What can a binder do with a tryptophan? The target, penicillinase repressor from Bacillota, has only one, and it lies in the site this 66-residue minibinder covers. Proteins of this kind switch off genes for penicillin resistance. Every structure and outcome below comes from computation, not from experiment, so whether any design really binds is unknown.

Target sequence: MPKQNNRFELTERELDILNILWSAEKPLLASDIPKIDSSISINTAQAVLRNLLKKKLIEVSDIVYSGTVLSRRYKPTISSHDFFLKQFVRQFQNLNKGISTPTIVATLLEHEKNEEAIIEELEKMLEERKKLLKEGN
Starting binder sequence: EDFLDRFRGMSLEELVEYFRQNYSDGIISLLLAITAFIYKTIDLSPEAEENLQRFHRQLLRFLESQ

A model of the two together, with the target as the first chain:
């Protein structure tokens, strides 16, 4: 079976541009990206935006004039918090086949205002994971 | 990553407090604390270790870009 590509695995430049889009108050043109971070060339920005579109992490928000040329503006399809929470769940699913990591993350999202309870729950989960690893050796 | 070695021996509560004092984003700070705790308390395969370090770096890169 062919391996499925994880669309949430990003290169450093993909994360850099996604971070720029998450920080922006409005959708951005590709030409806006080098103005915000001059270490990123327009050619790199355009290539990275194409890859982020392919991964469905960004979308075209609208089309506007840049001078006399119609140009795409881009925005994220997913919030930074949702992106990192989904990545967190993926990391724990790979480490722990016996514990329901998605349930714990869902609980954290519902009770984020009660951090002490979240810390206690996570410590219990990690202790159980540590116990399972010791029993395997 | 040697950066994660500085957290050796810290409890999860100590890690949460450390990251909350240094960064304002509560959810991302909590994720930083959890990843550091896992890295230091669970024996990981080399692949799992690399993936967790990469995730931790991405969280930091996000916070520092904000």
């Amino acid at each position: 079976m062919p391996k499925q590509n994880n669309r949430f695995e990003l290169t450093e430049r993909e994360l850099d541009i996604l971070n720029i889009l998450w920080s922006a108050e409005k959708p951005l043109l590709a030409s806006d990206i080098p103005k915000i971070d001059s270490s990123i060339s327009i050619n790199t920005a355009q290539a990275v935006l194409r890859n982020l579109l392919k991964k469905k992490l960004i979308e075209v928000s609208d089309i506007v004039y840049s001078g006399t040329v119609l140009s795409r503006r881009y925005k994220p399809t997913i919030s930074s918090h949702d992106f990192f929470l989904k990545q967190f769940v993926r990391q724990f699913q790979n480490l722990n086949k016996g514990i329901s990591t998605p349930t714990i993350v869902a609980t954290l999202l519902e009770h984020e205002k009660n951090e002490e309870a979240i810390i206690e729950e996570l410590e219990k989960m990690l202790e159980e994971r540590k116990k399972l690893l010791k029993e395997g050796n | 990553e040697d950066f994660l070695d500085r957290f050796r021996g810290m409890s999860l509560e100590e890690l949460v407090e450390y990251f909350r004092q240094n960064y304002s984003d509560g959810i991302i700070s909590l994720l930083l604390a959890i990843t550091a705790f896992i890295y230091k308390t669970i024996d990981l395969s080399p692949e799992a270790e690399e993936n967790l370090q990469r995730f931790h770096r991405q969280l930091l890169r996000f916070l520092e870009s904000q």

The tryptophan is the target's Trp22. In the starting model the binder's Phe62 touches it, along with the target's Asn19, Ser80 and Phe84. Nearby, the target offers a greasy surface that includes Leu85, Phe88 and Leu95, with polar His81 and His111 among the helices. In the binder, positions 12 to 20 lie in helix 2, 27 to 38 in helix 3 and 48 to 65 in helix 4; positions 25, 42 to 44 and 66 are in loops. Each variant makes three replacements together in the baseline, the best design so far, so their effects are entangled.

## Variant 1: positions 37, 42 and 62

What happens when the binder takes phenylalanine 37 to leucine, isoleucine 42 to methionine and phenylalanine 62 to tyrosine?

Result: This variant ranks lower, and the baseline stays. Phe37 rests on the target's Leu126, but Leu37 has no steady contact. Position 42 trades Arg129 and Leu133 for Leu95 and Asn96. Tyr62 keeps Trp22 and gains a hydrogen bond to Ser80, while losing Asn19. The smaller, non-aromatic Leu37 may cost contact, but the whole pose shifts, so no single cause stands out.

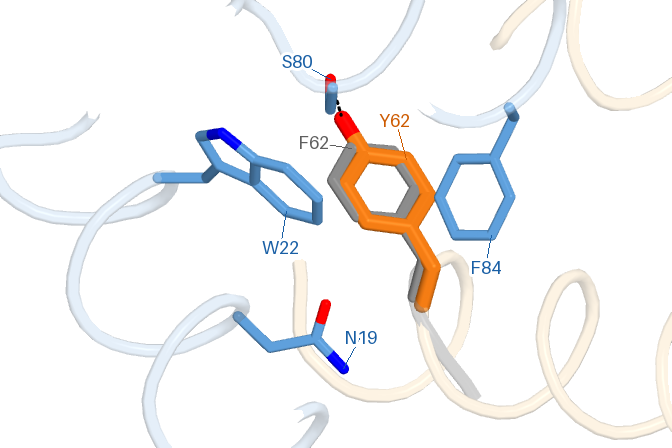
Close-up of phenylalanine 62 to tyrosine near the target's Asn19, Trp22, Ser80 and Phe84, with the old side chain gray, the new one orange and the target's residues blue. In every panel, a dashed line is a polar contact in that particular model; a bond that most other predictions lack is treated as absent in the text.

## Variant 2: positions 37, 48 and 55

How does the binder fare with phenylalanine 37 to isoleucine, alanine 48 to serine and phenylalanine 55 to isoleucine?

Result: Predicted binding is far weaker, and the baseline stays. Before the change, Phe55 lies against the target's Phe84, Gln87, Phe88 and Gln91, Phe37 touches Leu126, and Ala48 is only near Leu95. Afterwards the model settles on no reliable placement, so new contacts cannot be read. Losing two aromatic rings from a greasy interface is a plausible reason.

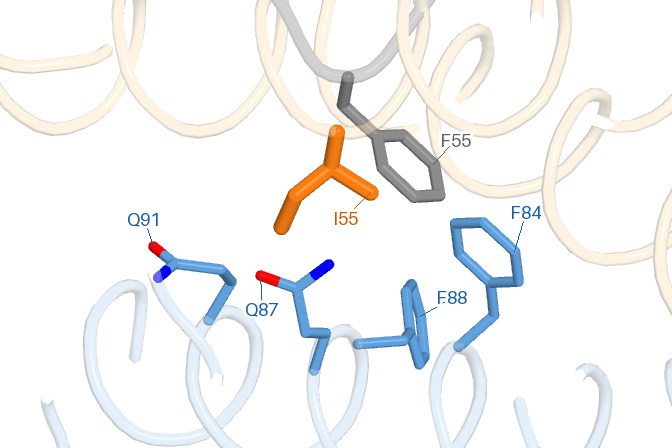
Close-up of phenylalanine 55 to isoleucine near the target's Phe84, Gln87, Phe88 and Gln91.

## Variant 3: positions 16, 43 and 62

What do valine 16 to arginine, aspartate 43 to proline and phenylalanine 62 to tyrosine do together in the binder?

Result: The trio is predicted to improve binding and becomes the new baseline. Val16 touches the target's Ile119; Arg16 keeps that contact and adds a salt bridge with Glu115, a sensible pairing of opposite charges. Pro43 rests on Leu133, which Asp43 hardly reaches. Tyr62 again gives up Asn19 and gains a hydrogen bond to Ser80. Which replacement matters most is not isolated.

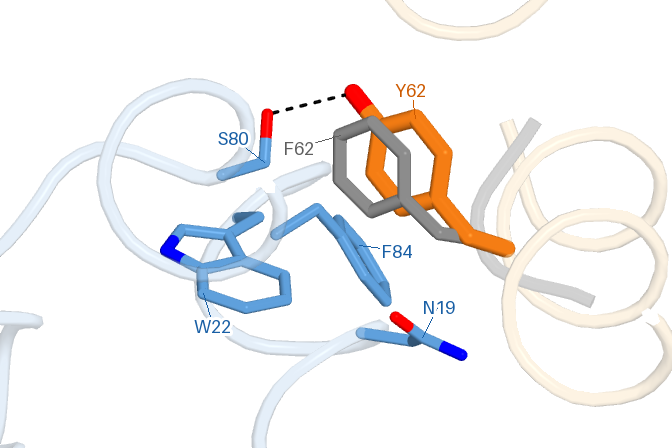
Close-up of phenylalanine 62 to tyrosine near the target's Asn19, Trp22, Ser80 and Phe84.

## Variant 4: positions 16, 42 and 43

Now the binder's arginine 16 goes to valine, isoleucine 42 to glycine and proline 43 to aspartate. Where does that leave it?

Result: The modelled interaction gets stronger, and all three replacements enter the baseline. Two of them restore starting residues, yet the pose shifts. Val16 now meets the target's Thr107 and His111 instead of Glu115 and Ile119. Gly42 gives up Leu126 and Arg129, and Asp43 loses Leu133. Elsewhere, the binder's Arg20 gains a hydrogen bond to His111, and Leu30 moves from Ile118 and Ile119 to Leu108. The new placement, rather than any one side chain, may account for the gain.

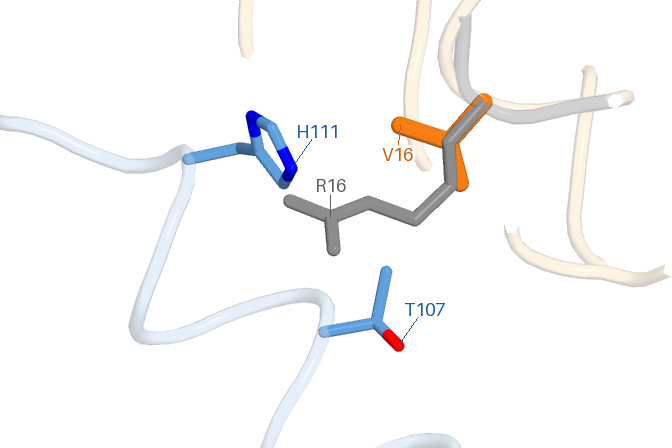
Close-up of arginine 16 to valine near the target's Thr107 and His111, with the old binder laid onto the new pose.

## Variant 5: positions 13, 37 and 43

Does the binder tolerate glutamate 13 to aspartate, phenylalanine 37 to leucine and aspartate 43 to proline?

Result: It ranks much lower, and the baseline stays. Phe37 touches the target's Ile99; Leu37 touches Ile118 in a shifted pose. Positions 13 and 43 have little contact before or after. The broader losses are polar: the binder's Arg20 drops its hydrogen bond to His111, and Asp25 loses His81 altogether. These may explain the fall, though not which replacement triggers it.

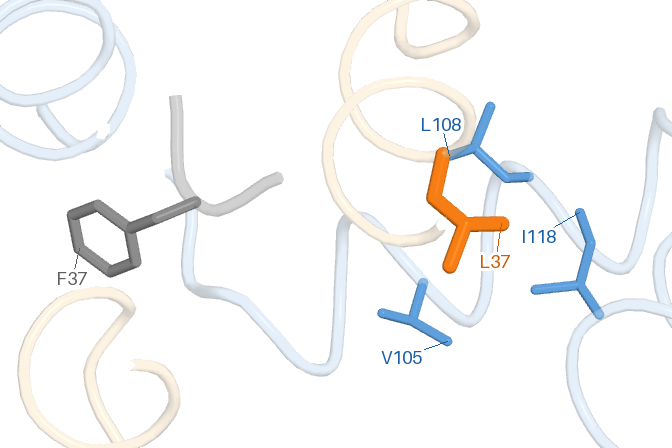
Close-up of phenylalanine 37 to leucine near the target's Val105, Leu108 and Ile118, with the old binder laid onto the new pose.

## Variant 6: positions 37, 38 and 48

What if the binder carries phenylalanine 37 to leucine, isoleucine 38 to leucine and alanine 48 to glutamine?

Result: The combination is computed to be strongly unfavorable, and the baseline stays. Yet Leu37 still touches the target's Ile99, Leu38 still touches Phe88 and Leu95, and Gln48 gains contact with Leu95. The listed contacts do not explain the drop.

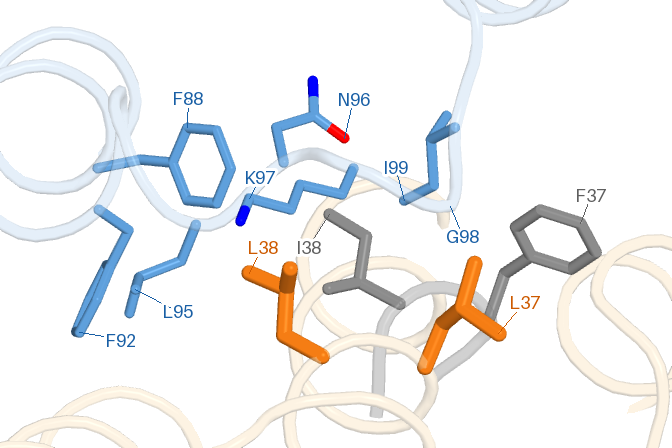
Close-up of isoleucine 38 to leucine and phenylalanine 37 to leucine near the target's Phe88, Phe92, Leu95, Asn96, Lys97, Gly98 and Ile99.

## Variant 7: positions 12, 30 and 62

Can the binder take leucine 12 to isoleucine, leucine 30 to methionine and tyrosine 62 to histidine?

Result: Predicted binding is weaker, and the baseline stays. His62 keeps the target's Trp22 and Phe84 and hydrogen-bonds to both Asn19 and Ser80, so polar contact is not what is missing. Met30, however, leaves Thr107 and Leu108 for Leu122, while position 12 loses a marginal contact with Thr103. The move at position 30 may contribute.

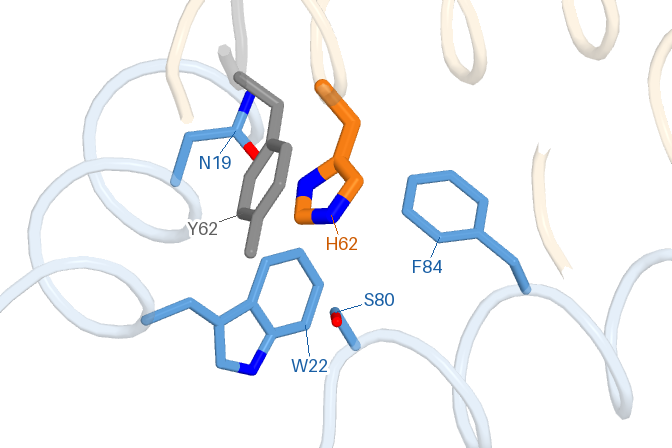
Close-up of tyrosine 62 to histidine near the target's Asn19, Trp22, Ser80 and Phe84.

## Variant 8: positions 27, 51 and 65

How do isoleucine 27 to phenylalanine, asparagine 51 to serine and serine 65 to alanine change the binder?

Result: It ranks about level, so the baseline stays. Phe27 keeps the target's His81 and Leu85 and adds Glu112. Ser51 gains a hydrogen bond to Gln91, and Ala65 still touches Asn19. Against this, Val16 loses Thr107 and Phe37 loses Ile99. Gains and losses may roughly cancel.

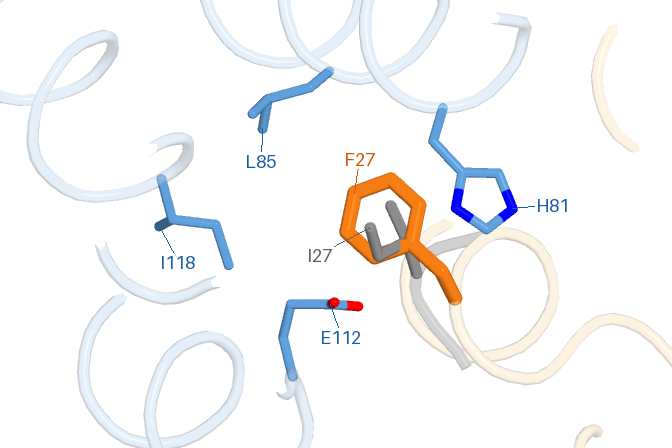
Close-up of isoleucine 27 to phenylalanine near the target's His81, Leu85, Glu112 and Ile118.

## Variant 9: positions 38, 44 and 55

What follows from isoleucine 38 to leucine, leucine 44 to phenylalanine and phenylalanine 55 to asparagine in the binder?

Result: The modelled interaction gets much weaker, and the baseline stays. Phe55 covers the target's Phe84, Gln87 and Phe88. Asn55 keeps Gln87 and hydrogen-bonds to Gln91, but loses both phenylalanines, a poor trade for a polar side chain on a greasy patch. Leu38 moves to Phe92, and Phe44 gains Leu95. The pose also shifts, costing Arg20 its contact with His111.

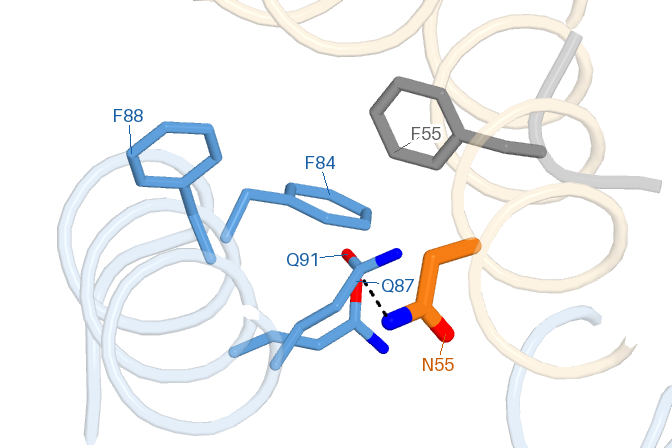
Close-up of phenylalanine 55 to asparagine near the target's Phe84, Gln87, Phe88 and Gln91.

## Variant 10: positions 30, 44 and 59

Will the binder accept leucine 30 to isoleucine, leucine 44 to isoleucine and leucine 59 to lysine?

Result: These replacements are predicted to impair binding severely, and the baseline stays. Leu30 normally touches the target's Thr107 and Leu108, Leu59 touches Phe84, and Leu44 sits at the edge near Leu95. The new model gives no dependable placement to compare. A charged lysine facing Phe84 is a likely problem, though not an isolated one.

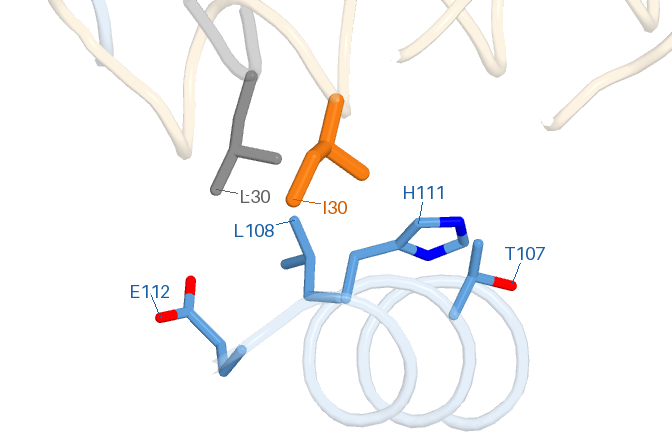
Close-up of leucine 30 to isoleucine near the target's Thr107, Leu108, His111 and Glu112.

## Variant 11: positions 27, 30 and 38

What becomes of the binder's helix 3 with isoleucine 27 to lysine, leucine 30 to glutamate and isoleucine 38 to leucine?

Result: The variant falls far below the baseline, which stays. Lys27 loses the target's His81 and Leu85. Glu30 swaps Thr107 and Leu108 for a hydrogen bond to His111, and Leu38 moves from Phe88 and Leu95 to Ile99 and Ile104. Placing two charges where greasy side chains sat probably hurts, and the pose shifts as well.

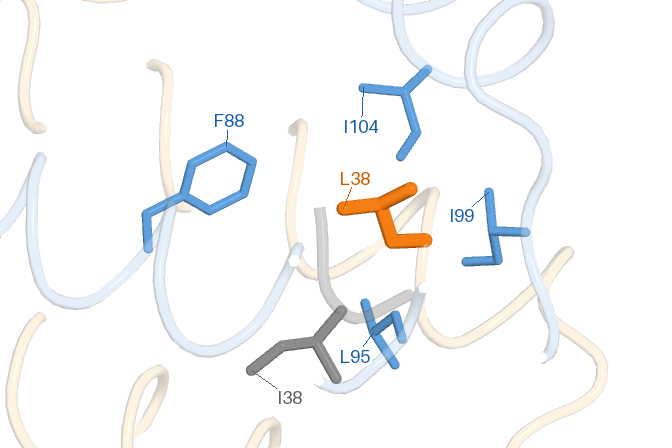
Close-up of isoleucine 38 to leucine near the target's Phe88, Leu95, Ile99 and Ile104, with the old binder laid onto the new pose.

## Variant 12: positions 52, 59 and 65

How does helix 4 of the binder respond to leucine 52 to valine, leucine 59 to isoleucine and serine 65 to isoleucine?

Result: Predicted binding is much weaker, and the baseline stays. On paper, little is lost: Val52 gains the target's Leu95, Ile59 keeps Phe84, and Ile65 keeps Asn19 while adding Asp16. Val16 does lose Thr107, but the contacts leave most of this large drop unexplained.

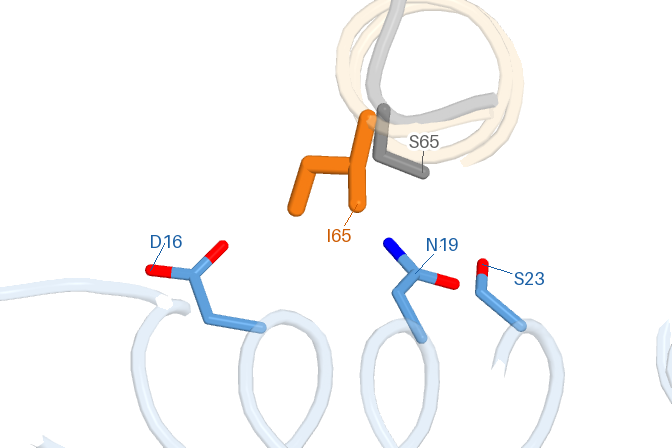
Close-up of serine 65 to isoleucine near the target's Asp16, Asn19 and Ser23.

## Variant 13: positions 12, 20 and 43

What is the effect of leucine 12 to isoleucine, arginine 20 to leucine and aspartate 43 to serine in the binder?

Result: Together they are computed to be highly unfavorable, and the baseline stays. Arg20 touches the target's His111 and hydrogen-bonds to it; Leu20 cannot form that side-chain bond and has no steady contact. Positions 12 and 43 lose only marginal contacts, so the loss at His111 is the likeliest reason, though not a proven one.

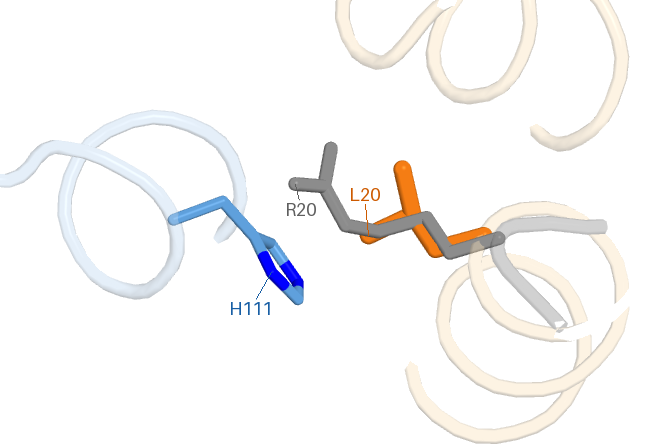
Close-up of arginine 20 to leucine near the target's His111.

## Variant 14: positions 27, 34 and 62

Where does the binder rank with isoleucine 27 to phenylalanine, isoleucine 34 to leucine and tyrosine 62 to phenylalanine?

Result: There is essentially no change in rank, and the baseline stays. Phe62 gives up the hydrogen bond to the target's Ser80 but regains Asn19, keeping Trp22 and Phe84. Phe27 adds Glu112, and Leu34 adds Thr107 and Leu108. Other contacts may offset the lost hydrogen bond, so its own worth stays unclear.

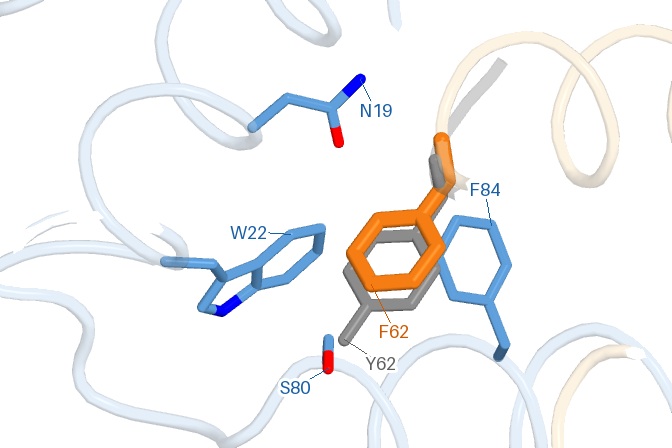
Close-up of tyrosine 62 to phenylalanine near the target's Asn19, Trp22, Ser80 and Phe84.

## Variant 15: positions 20, 44 and 58

Do arginine 20 to tyrosine, leucine 44 to tyrosine and glutamine 58 to histidine suit the binder?

Result: The variant ranks lower, and the baseline stays. His58 keeps the target's Leu15 and gains a hydrogen bond to Glu12, and Tyr44 gains Leu95. But Tyr20 loses His111 and only grazes Glu115. That loss may outweigh the gains.

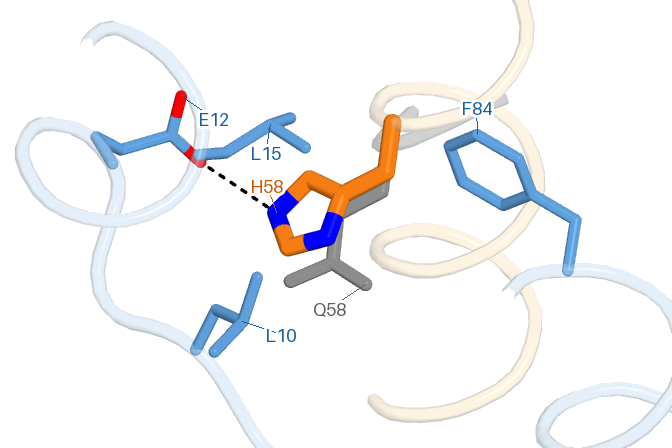
Close-up of glutamine 58 to histidine near the target's Leu10, Glu12, Leu15 and Phe84.

## Variant 16: positions 20, 43 and 66

What if the binder changes arginine 20 to glutamate, aspartate 43 to asparagine and glutamine 66 to glutamate?

Result: The modelled interaction becomes far weaker, and the baseline stays. Glu20 has only marginal contact with the target's His111, and Glu66 loses the hydrogen bond that Gln66 makes to Ser23. Reversing the charge at position 20, close to the target's Glu115, is a plausible source of trouble, but the replacements are not separated.

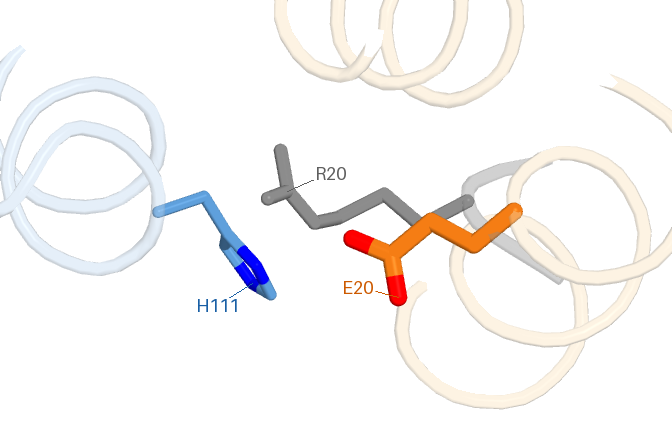
Close-up of arginine 20 to glutamate near the target's His111.

## The overall best

Which design leads in the end? It is the baseline set by variant 4, which ranks above the start. It differs from the starting binder at two positions: isoleucine 42 to glycine and phenylalanine 62 to tyrosine.

Final binder sequence: EDFLDRFRGMSLEELVEYFRQNYSDGIISLLLAITAFIYKTGDLSPEAEENLQRFHRQLLRYLESQ

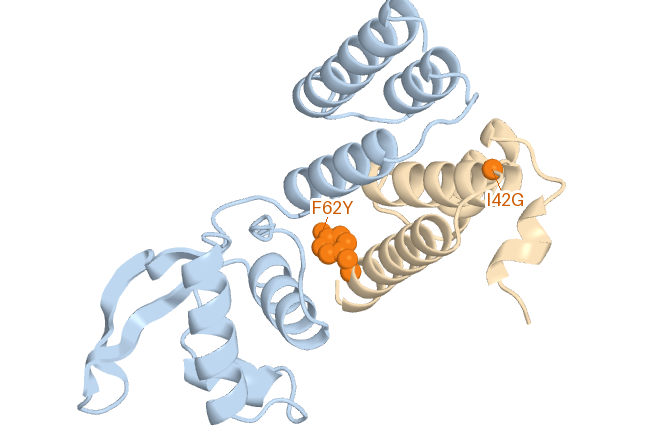
The whole final complex, with the target pale blue, the binder pale orange and the side chains that differ from the start shown as orange spheres.

## What this target wants from a binder

Which positions carry the interface? The predictions favor greasy side chains on helices 3 and 4. Phe55 covers the target's Phe84 and Phe88, and both variants that replace it rank far lower. Leu30 and Leu59 also belong to this surface, and no replacement tried at either ranks well. Position 27 accepts isoleucine or phenylalanine, while the variant with lysine there does badly.

What belongs beside Trp22? An aromatic ring at position 62: tyrosine and phenylalanine both serve, and the hydrogen bond to Ser80 is not shown to be decisive.

Where does polarity help? Arg20 reaches His111, and leucine, tyrosine and glutamate all lose that contact in variants that rank lower. Asp25 to His81 and Gln66 to Ser23 look worth keeping, on thinner evidence.

What should be avoided? Charges on the greasy face, and casual swaps between similar side chains: every variant with a changed Phe37, or with leucine at position 38, ranks lower. Since replacements always come in threes, these remain leads rather than proofs.